Mutations in a nanobody designed against self-incompatibility protein S1-like

The target was self-incompatibility protein S1-like from Cornus florida, possibly a single domain of it.

Target sequence: MNELLLVESIVIARVQVLMINDIPDLTPVTFHCQSQGRDLGVRNVPTNGPVEWYMDIYNTKNEAAYCDLRYRDLHGSLDIYETKRDYRTGRCRNNQCLWSVRKDGLYLYNKKADIYEFQFGWEVNQ

Starting nanobody, numbered sequentially rather than by an antibody scheme: QVKLEESGGGSVQAGGSLRLSCAASGHTFRIITMGWFRQVPGKEREGVARIHSRVGITWYADSVRDRFTISQDNAKNTVYLQMNSLKLEDTAIYYCTLNRLLPDGSGGEKRVWGQGTQVTVSS

Predicted complex (target, then binder):
């Protein structure tokens, strides 16, 4: 019997990932995210619209979610969540990662400071 | 512009309760958070409680946790602060505040303050 087959995977946290399109115009933002290896599909999200899902965090794995975003001729590609960066440091406090998509880039909510903080600037498509 | 109108302050004996209200009017588009700070004369303002308007997530200062409750009515752009088990040290001017996104989407935020309402707790 292989002892690796007996390792128990236990959910240690459930994390809400929420991104809101905060760009105030009619052009939607396109979200294409993959979470824990699962493709979440392509979403064309109008202003004020959300993209939301939950991640179960396991004691045996480093979990991640990756998104490719597009707005007009701009794009952004980043890890929206990663266990070592976000869970262990408390960066997404209370298991909630709240993102705001703005004209100049992506912002992450700092609950303690009560402010969205800049994380990533758009890049121009070539 | 956004205006904040506070109400519900006053005097109460220690152990009592008060309920503050704050209504936002005017250009209330894209509000992120609403909440309360308080200030004792001669001291800096300190945060008390706030709520993320679109998500409903709350935050409380340790000194008021389990005694104060913030809630909202988004249809009216109004927040409430239920203050229970009031203590002498809760005496302060309570200021409503909000953060909002800039209208042009440029990535900035603007904080707006109310005029404040006095809460006095006596023994």
């Amino acid at each position: 019997m292989n002892e690796l087959l007996l390792v128990e995977s236990i959910v240690i946290a459930r994390v809400q990932v929420l991104m809101i399109n905060d760009i105030p115009d009619l052009t939607p933002v396109t979200f294409h995210c993959q979470s824990q290896g699962r493709d979440l599909g392509v979403r064309n999200v109008p202003t004020n619209g959300p993209v939301e899902w939950y991640m179960d965090i396991y004691n045996t794995k480093n979990e991640a979610a990756y998104c490719d975003l597009r707005y007009r001729d701009l794009h952004g590609s980043l890890d929206i969540y990663e266990t070592k960066r976000d869970y262990r440091t408390g960066r997404c406090r209370n298991n909630q990662c709240l993102w705001s998509v703005r004209k100049d880039g992506l912002y992450l909510y700092n609950k303690k400071a009560d402010i969205y903080e800049f994380q990533f600037g758009w890049e121009v498509n070539q | 512009q956004v205006k904040l109108e506070e109400s519900g302050g006053g005097s109460v004996q220690a152990g009592g309760s008060l309920r503050l209200s704050c209504a936002a009017s005017g250009h209330t588009f894209r509000i992120i958070t609403m909440g309360w700070f308080r200030q004792v004369p001669g001291k800096e303002r300190e945060g008390v409680a706030r709520i993320h308007s679109r998500v409903g997530i709350t935050w409380y200062a340790d000194s008021v946790r389990d005694r104060f409750t913030i809630s909202q009515d988004n249809a009216k752009n109004t927040v409430y602060l239920q203050m229970n088990s009031l203590k002498l040290e809760d005496t302060a001017i309570y200021y409503c505040t909000l953060n909002r996104l800039l209208p042009d989407g440029s990535g900035g935020e603007k904080r707006v303050w109310g005029q404040g309402t006095q809460v006095t707790v006596s023994s």

All structures and binding effects described here were predicted by computation, and none was measured.

Round 1 tested p.Arg30Asp in the binder's CDR1, where arginine lay against target Pro24 and hydrogen-bonded to target Asn48 and the Asp22 backbone. The mutation hurt predicted binding. Aspartate made no lasting contact, and its charge may have been repelled by target Asp22.

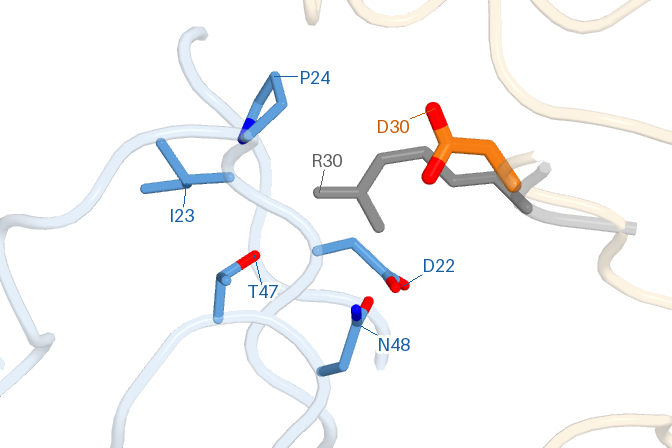
p.Arg30Asp near target Asp22, Pro24 and Asn48, with the old side chain gray, the new one orange and target residues blue. These views use one predicted model apiece and draw its polar contacts as dashes; some don't hold up in repeat predictions, and the text doesn't count them.

Round 2 combined p.Thr28Ile + p.Arg54Ser + p.Gly108Lys. Binder Arg54, in CDR2, touched target Ile20 and formed a salt bridge with target Asp22, while the other two positions had little or no contact. The complex was predicted to form less readily. Ser54 hydrogen-bonded to target Asn48, perhaps a poor trade for arginine's reach and charge, and neither Ile28 nor Lys108 engaged the target.

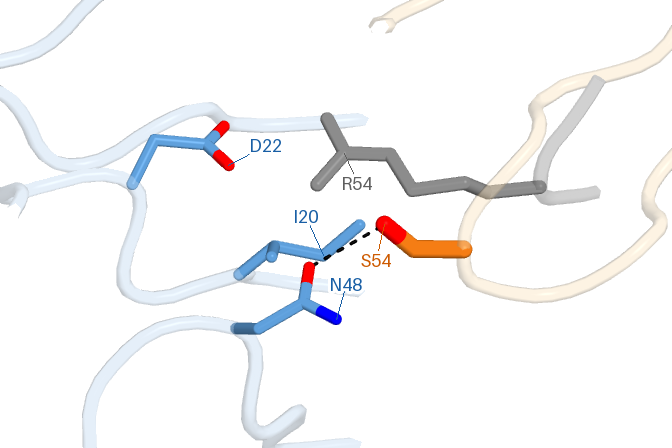
p.Arg54Ser near target Ile20, Asp22 and Asn48.

Round 3 applied p.Arg50Leu + p.Thr58Asp + p.Arg111Tyr. Both arginines formed salt bridges with target Asp114, and Arg50 also bonded to the backbone of target Lys111 and Lys112. Binder Thr58 had no steady partner. Modelled binding was greatly reduced, and the binder could not be placed reliably. Removing both charges around target Asp114 was a plausible cause.

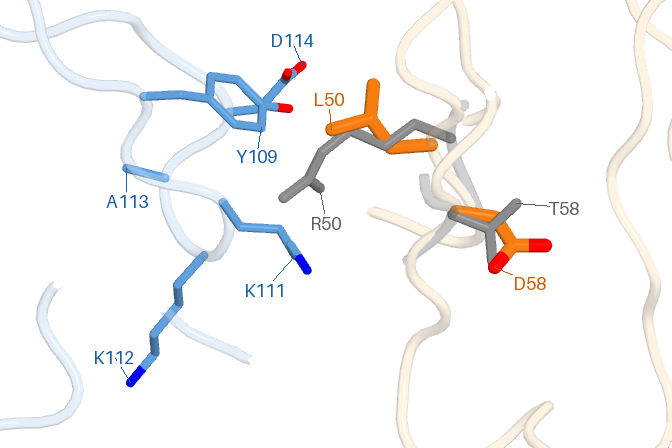
p.Arg50Leu + p.Thr58Asp overlaid on the parent pose, with target Lys111, Lys112 and Asp114.

Round 4 introduced p.Arg54Tyr + p.Asn99His + p.Gly105Ser, replacing the arginine beside target Ile20 and Asp22 and two CDR3 residues bonded to the target backbone at Asp114 and Lys103, respectively. Predicted binding shifted sharply for the worse. His99 kept its bond, but Tyr54 moved to target Asn48, Ser105 moved to target Pro24, and binder Thr33 lost target Tyr109 and Asp114. The damage may have been cumulative.

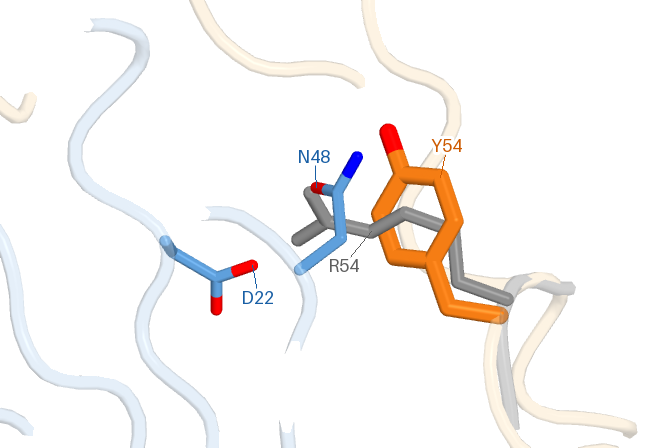
p.Arg54Tyr near target Asp22 and Asn48, with the parent overlaid on the new pose.

Round 5 swapped in p.Arg30Lys + p.Arg50Ala + p.Asp104Ser. The arginines had engaged the patches around target Asp22 and Asp114, respectively, and the backbone of binder Asp104 had bonded to target Lys103. The result was predicted to be a much weaker binder, with no dependable pose. Alanine was probably too short to reach Arg50's partners, although its effect was not isolated.

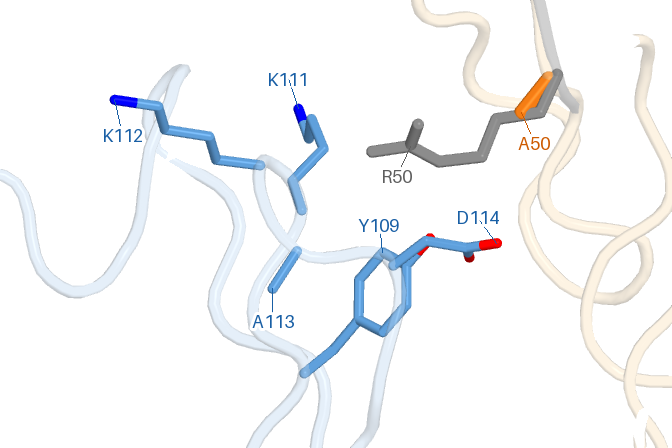
p.Arg50Ala overlaid on the parent pose, with target Lys111, Lys112 and Asp114.

Round 6 tried p.Val55Ala + p.Gly108Arg + p.Glu109Asp. Val55 rested on target Leu18, Gly108 grazed target Arg102, and Glu109 paired with that arginine and bonded to the target's Tyr116 backbone. In the prediction, this mutant looked like an improvement, and it replaced the starting design as the parent sequence. Asp109 kept both polar interactions and settled against target Tyr116, while binder His52 gained target Leu98 and binder Arg54 lost its salt bridge. The shorter side chains may have allowed a closer fit.

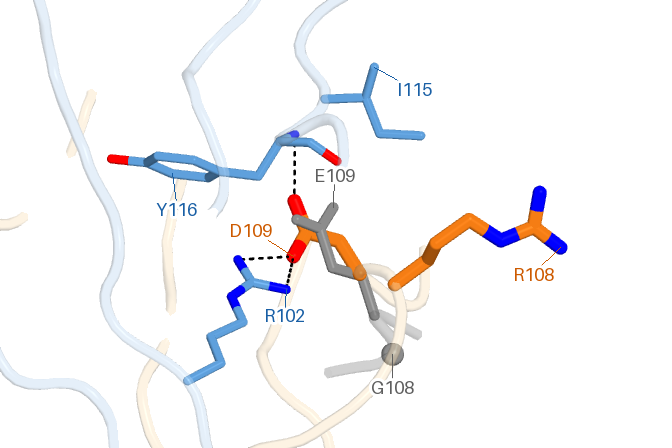
p.Glu109Asp + p.Gly108Arg near target Arg102, Ile115 and Tyr116.

Round 7 concerned p.Arg30Asn + p.Arg54Val + p.Gly105Ser. Arg30 now met target Asp22, Thr47 and Asn48, Arg54 met target Ile20 and Asn48, and Gly105 shared a backbone bond with target Lys103. The mutations badly hurt predicted binding. Val54 still touched target Ile20, but Asn30 only skimmed the surface and Ser105 came away, suggesting that lost polar contacts were responsible.

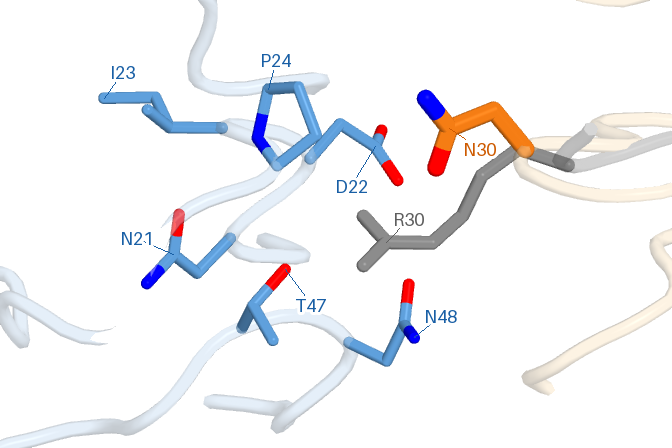
p.Arg30Asn near target Asp22, Thr47 and Asn48.

Round 8 made p.Leu102Gly at a CDR3 position with no steady target contact. The complex was predicted to form more readily, and the mutation joined the parent sequence. Glycine made no contact either, so the contacts did not explain the gain. A more flexible loop was one possibility.

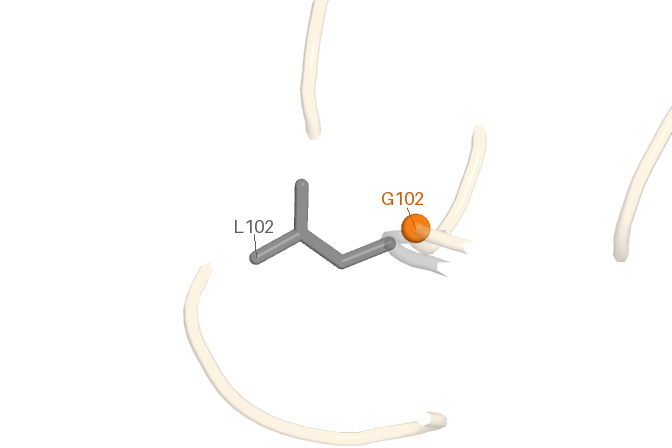
p.Leu102Gly, with no target residue close enough to draw.

Round 9 applied p.Ile57Phe in CDR2, where isoleucine lay against target Gln96, Leu98 and Lys111. Modelled binding was roughly maintained, and the parent sequence stayed unchanged. Phenylalanine touched only the lysine, which suggested some tolerance in how this position was filled.

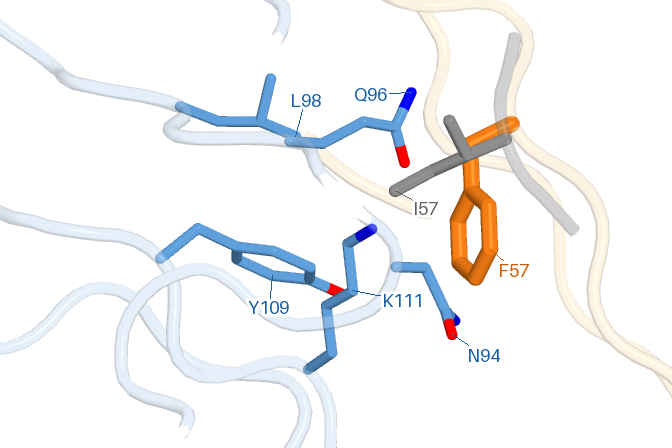
p.Ile57Phe near target Gln96, Leu98 and Lys111.

Round 10 introduced p.Ala55Trp + p.Gly107Val + p.Asp109Gln. Ala55 touched target Leu98, the Gly107 backbone bonded to target Arg102 and Asp104, and Asp109 held target Arg102, Ile115 and Tyr116. Predicted binding took a large unfavorable shift. Trp55 covered more hydrophobic surface, but Gln109 lacked the salt bridge and Val107 lost the bond to target Asp104. Extra packing apparently could not offset a loosened CDR3.

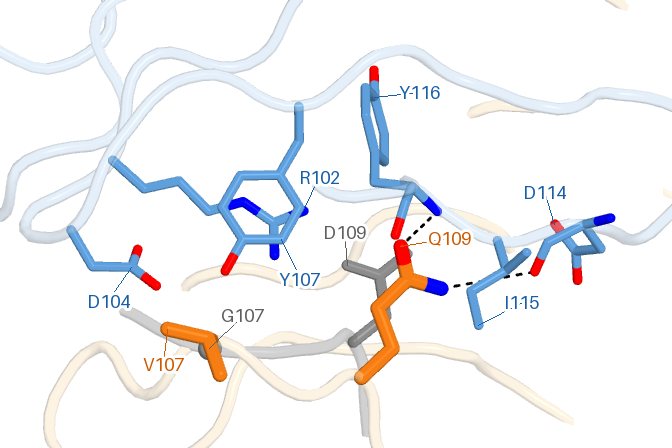
p.Asp109Gln + p.Gly107Val near target Arg102, Asp104 and Tyr116.

Round 11 swapped in p.Arg30Tyr, removing the arginine that met target Asp22, Thr47 and Asn48. This was predicted to leave a weaker binder. Tyrosine leaned on target Pro24, while binder Thr33 and Arg50 lost hydrogen bonds to target Asp114 and Lys111, respectively. The bulky ring may have nudged the binder out of position.

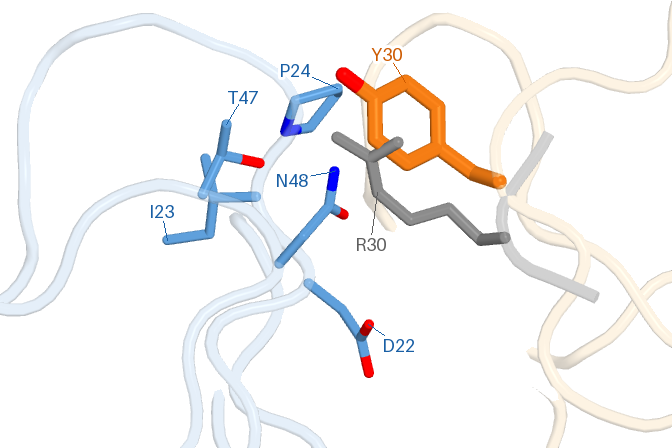
p.Arg30Tyr near target Asp22, Pro24 and Asn48.

Round 12 tried p.His52Ser + p.Ala55Ser + p.Asp109Gly. His52 sat against target Leu98 and Tyr109 and bonded to target Tyr116, Ala55 shared that leucine, and Asp109 paired with target Arg102. In the prediction, the mutant looked like a long step backward, and no reliable pose emerged. Stripping contacts from CDR2 and CDR3 together probably left too little support.

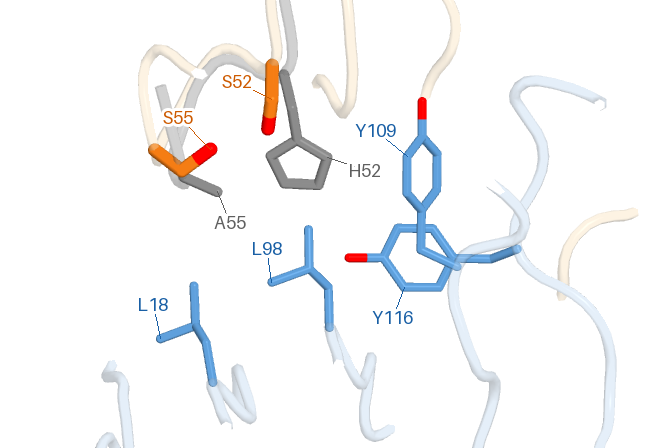
p.His52Ser + p.Ala55Ser overlaid on the parent pose, with target Leu98, Tyr109 and Tyr116.

Round 13 concerned p.Arg54Ala + p.Gly105Asp + p.Asp109Glu. In this parent, Arg54 touched target Ile20 and again paired with target Asp22, Gly105 bonded to target Lys103, and Asp109 paired with target Arg102. The mutations severely hurt predicted binding. Glu109 kept its salt bridge and Asp105 formed one with target Lys103 in place of the backbone bond, but Ala54 scarcely reached the target. The new charge pair seemingly could not cover the losses.

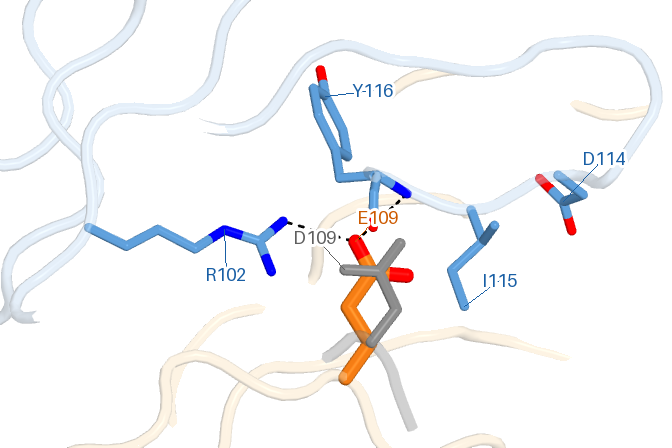
p.Asp109Glu near target Arg102, Ile115 and Tyr116.

Round 14 combined p.Arg50Tyr + p.Gly105Asp + p.Gly107Trp. Arg50 held target Lys111 and Asp114, and the glycines made backbone bonds along target Arg102 to Asp104. The complex was predicted to form far less readily, and its arrangement was uncertain. The large rings may have crowded these close-fitting sites.

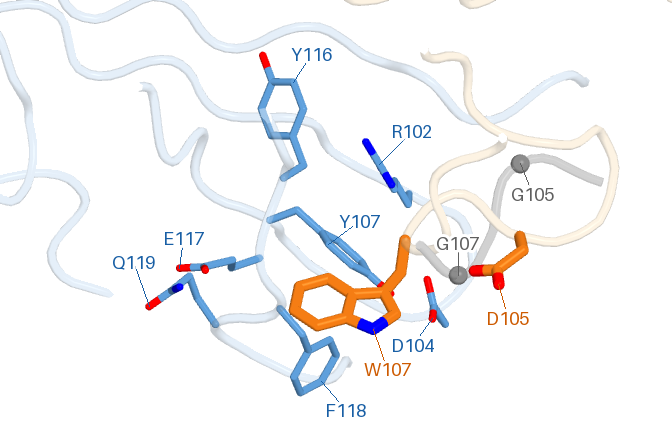
p.Gly107Trp + p.Gly105Asp overlaid on the parent pose, with target Arg102, Asp104 and Tyr107.

Round 15 applied p.Arg30Gln + p.Ser106Asp + p.Arg108Phe. Arg30 met target Asp22, Thr47 and Asn48, Ser106 touched target Asp104, and Arg108 only brushed the target. Modelled binding was greatly reduced. Gln30 shifted to target Pro24, binder Phe108 stayed peripheral, and Asp106 lay against target Lys103 and Asp104, where repulsion between the acids may have contributed.

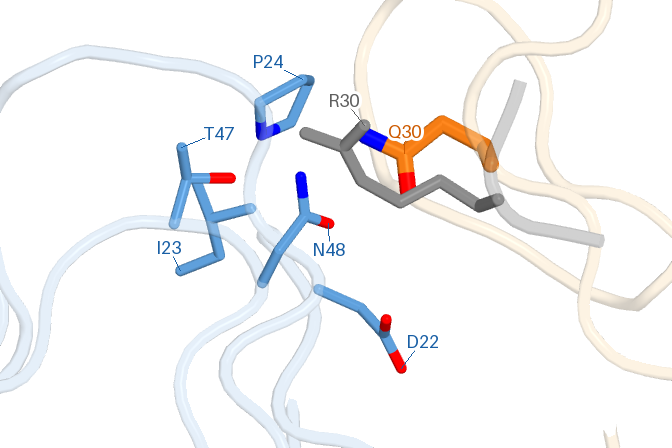
p.Arg30Gln near target Asp22, Pro24 and Asn48.

Round 16 placed p.Arg111His in CDR3, where arginine formed a salt bridge with target Asp114. Predicted binding shifted steeply downward. Histidine hydrogen-bonded to both the side chain and the backbone of that aspartate, so this single mutation suggested that the site needed arginine's charge or reach.

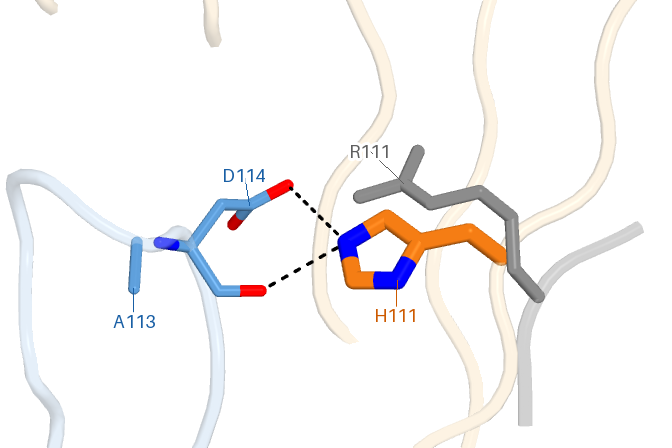
p.Arg111His near target Ala113 and Asp114.

Round 17 swapped in p.Arg30Ser + p.Arg50His + p.Ser106Ala. Arg30 met target Asp22, Thr47 and Asn48, Arg50 held target Lys111 and Asp114, and Ser106 touched target Asp104. The result was predicted to be a stronger binder and became the parent sequence. His50 gave up the salt bridge but stayed against both partners and added a hydrogen bond to target Tyr109. On the binder, Ser30 disengaged, Ala106 kept its contact, and His52, Trp59 and Arg111 gained contacts. A snugger fit around His50 was a plausible explanation, though no mutation was tested alone.

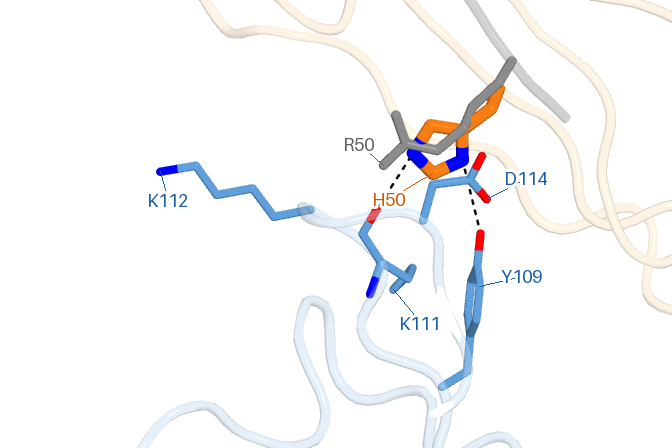
p.Arg50His near target Tyr109, Lys111 and Asp114.

The best design came from round 17 and was predicted to bind far better than the start. It carried p.Arg30Ser + p.Arg50His + p.Val55Ala + p.Leu102Gly + p.Ser106Ala + p.Gly108Arg + p.Glu109Asp.

Final sequence: QVKLEESGGGSVQAGGSLRLSCAASGHTFSIITMGWFRQVPGKEREGVAHIHSRAGITWYADSVRDRFTISQDNAKNTVYLQMNSLKLEDTAIYYCTLNRLGPDGAGRDKRVWGQGTQVTVSS

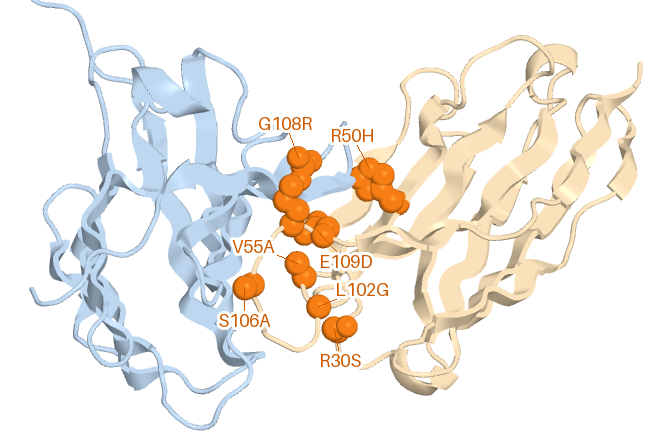
The final complex, with the target pale blue, the binder pale orange and side chains changed from the start as orange spheres.

The predictions favored surrounding target Asp114 with binder Thr33, His50, Asn99 and Arg111, with the clearest evidence for the arginine. Binder position 50 accepted histidine or arginine, whereas combinations containing leucine, alanine or tyrosine there had no reliable pose. They also favored an acid at binder 109 facing target Arg102, aspartate in the best design, and glycines at binder 105 and 107 bonding through their backbones along target Arg102 to Asp104. In CDR2, they favored His52 against target Leu98, Tyr109 and Tyr116, and Arg54 spanning target Ile20 and Asp22. Most of these preferences rested on combined mutations.

Small residues suited binder positions 55, 102 and 106, and position 57 took either isoleucine or phenylalanine. Binder Arg30 could give way to serine in the final combination, but aspartate or tyrosine alone lowered predicted binding. The predictions argued against replacing binder Arg111 or Arg54, neutralizing position 109, or putting acids or bulk into positions 105 to 107.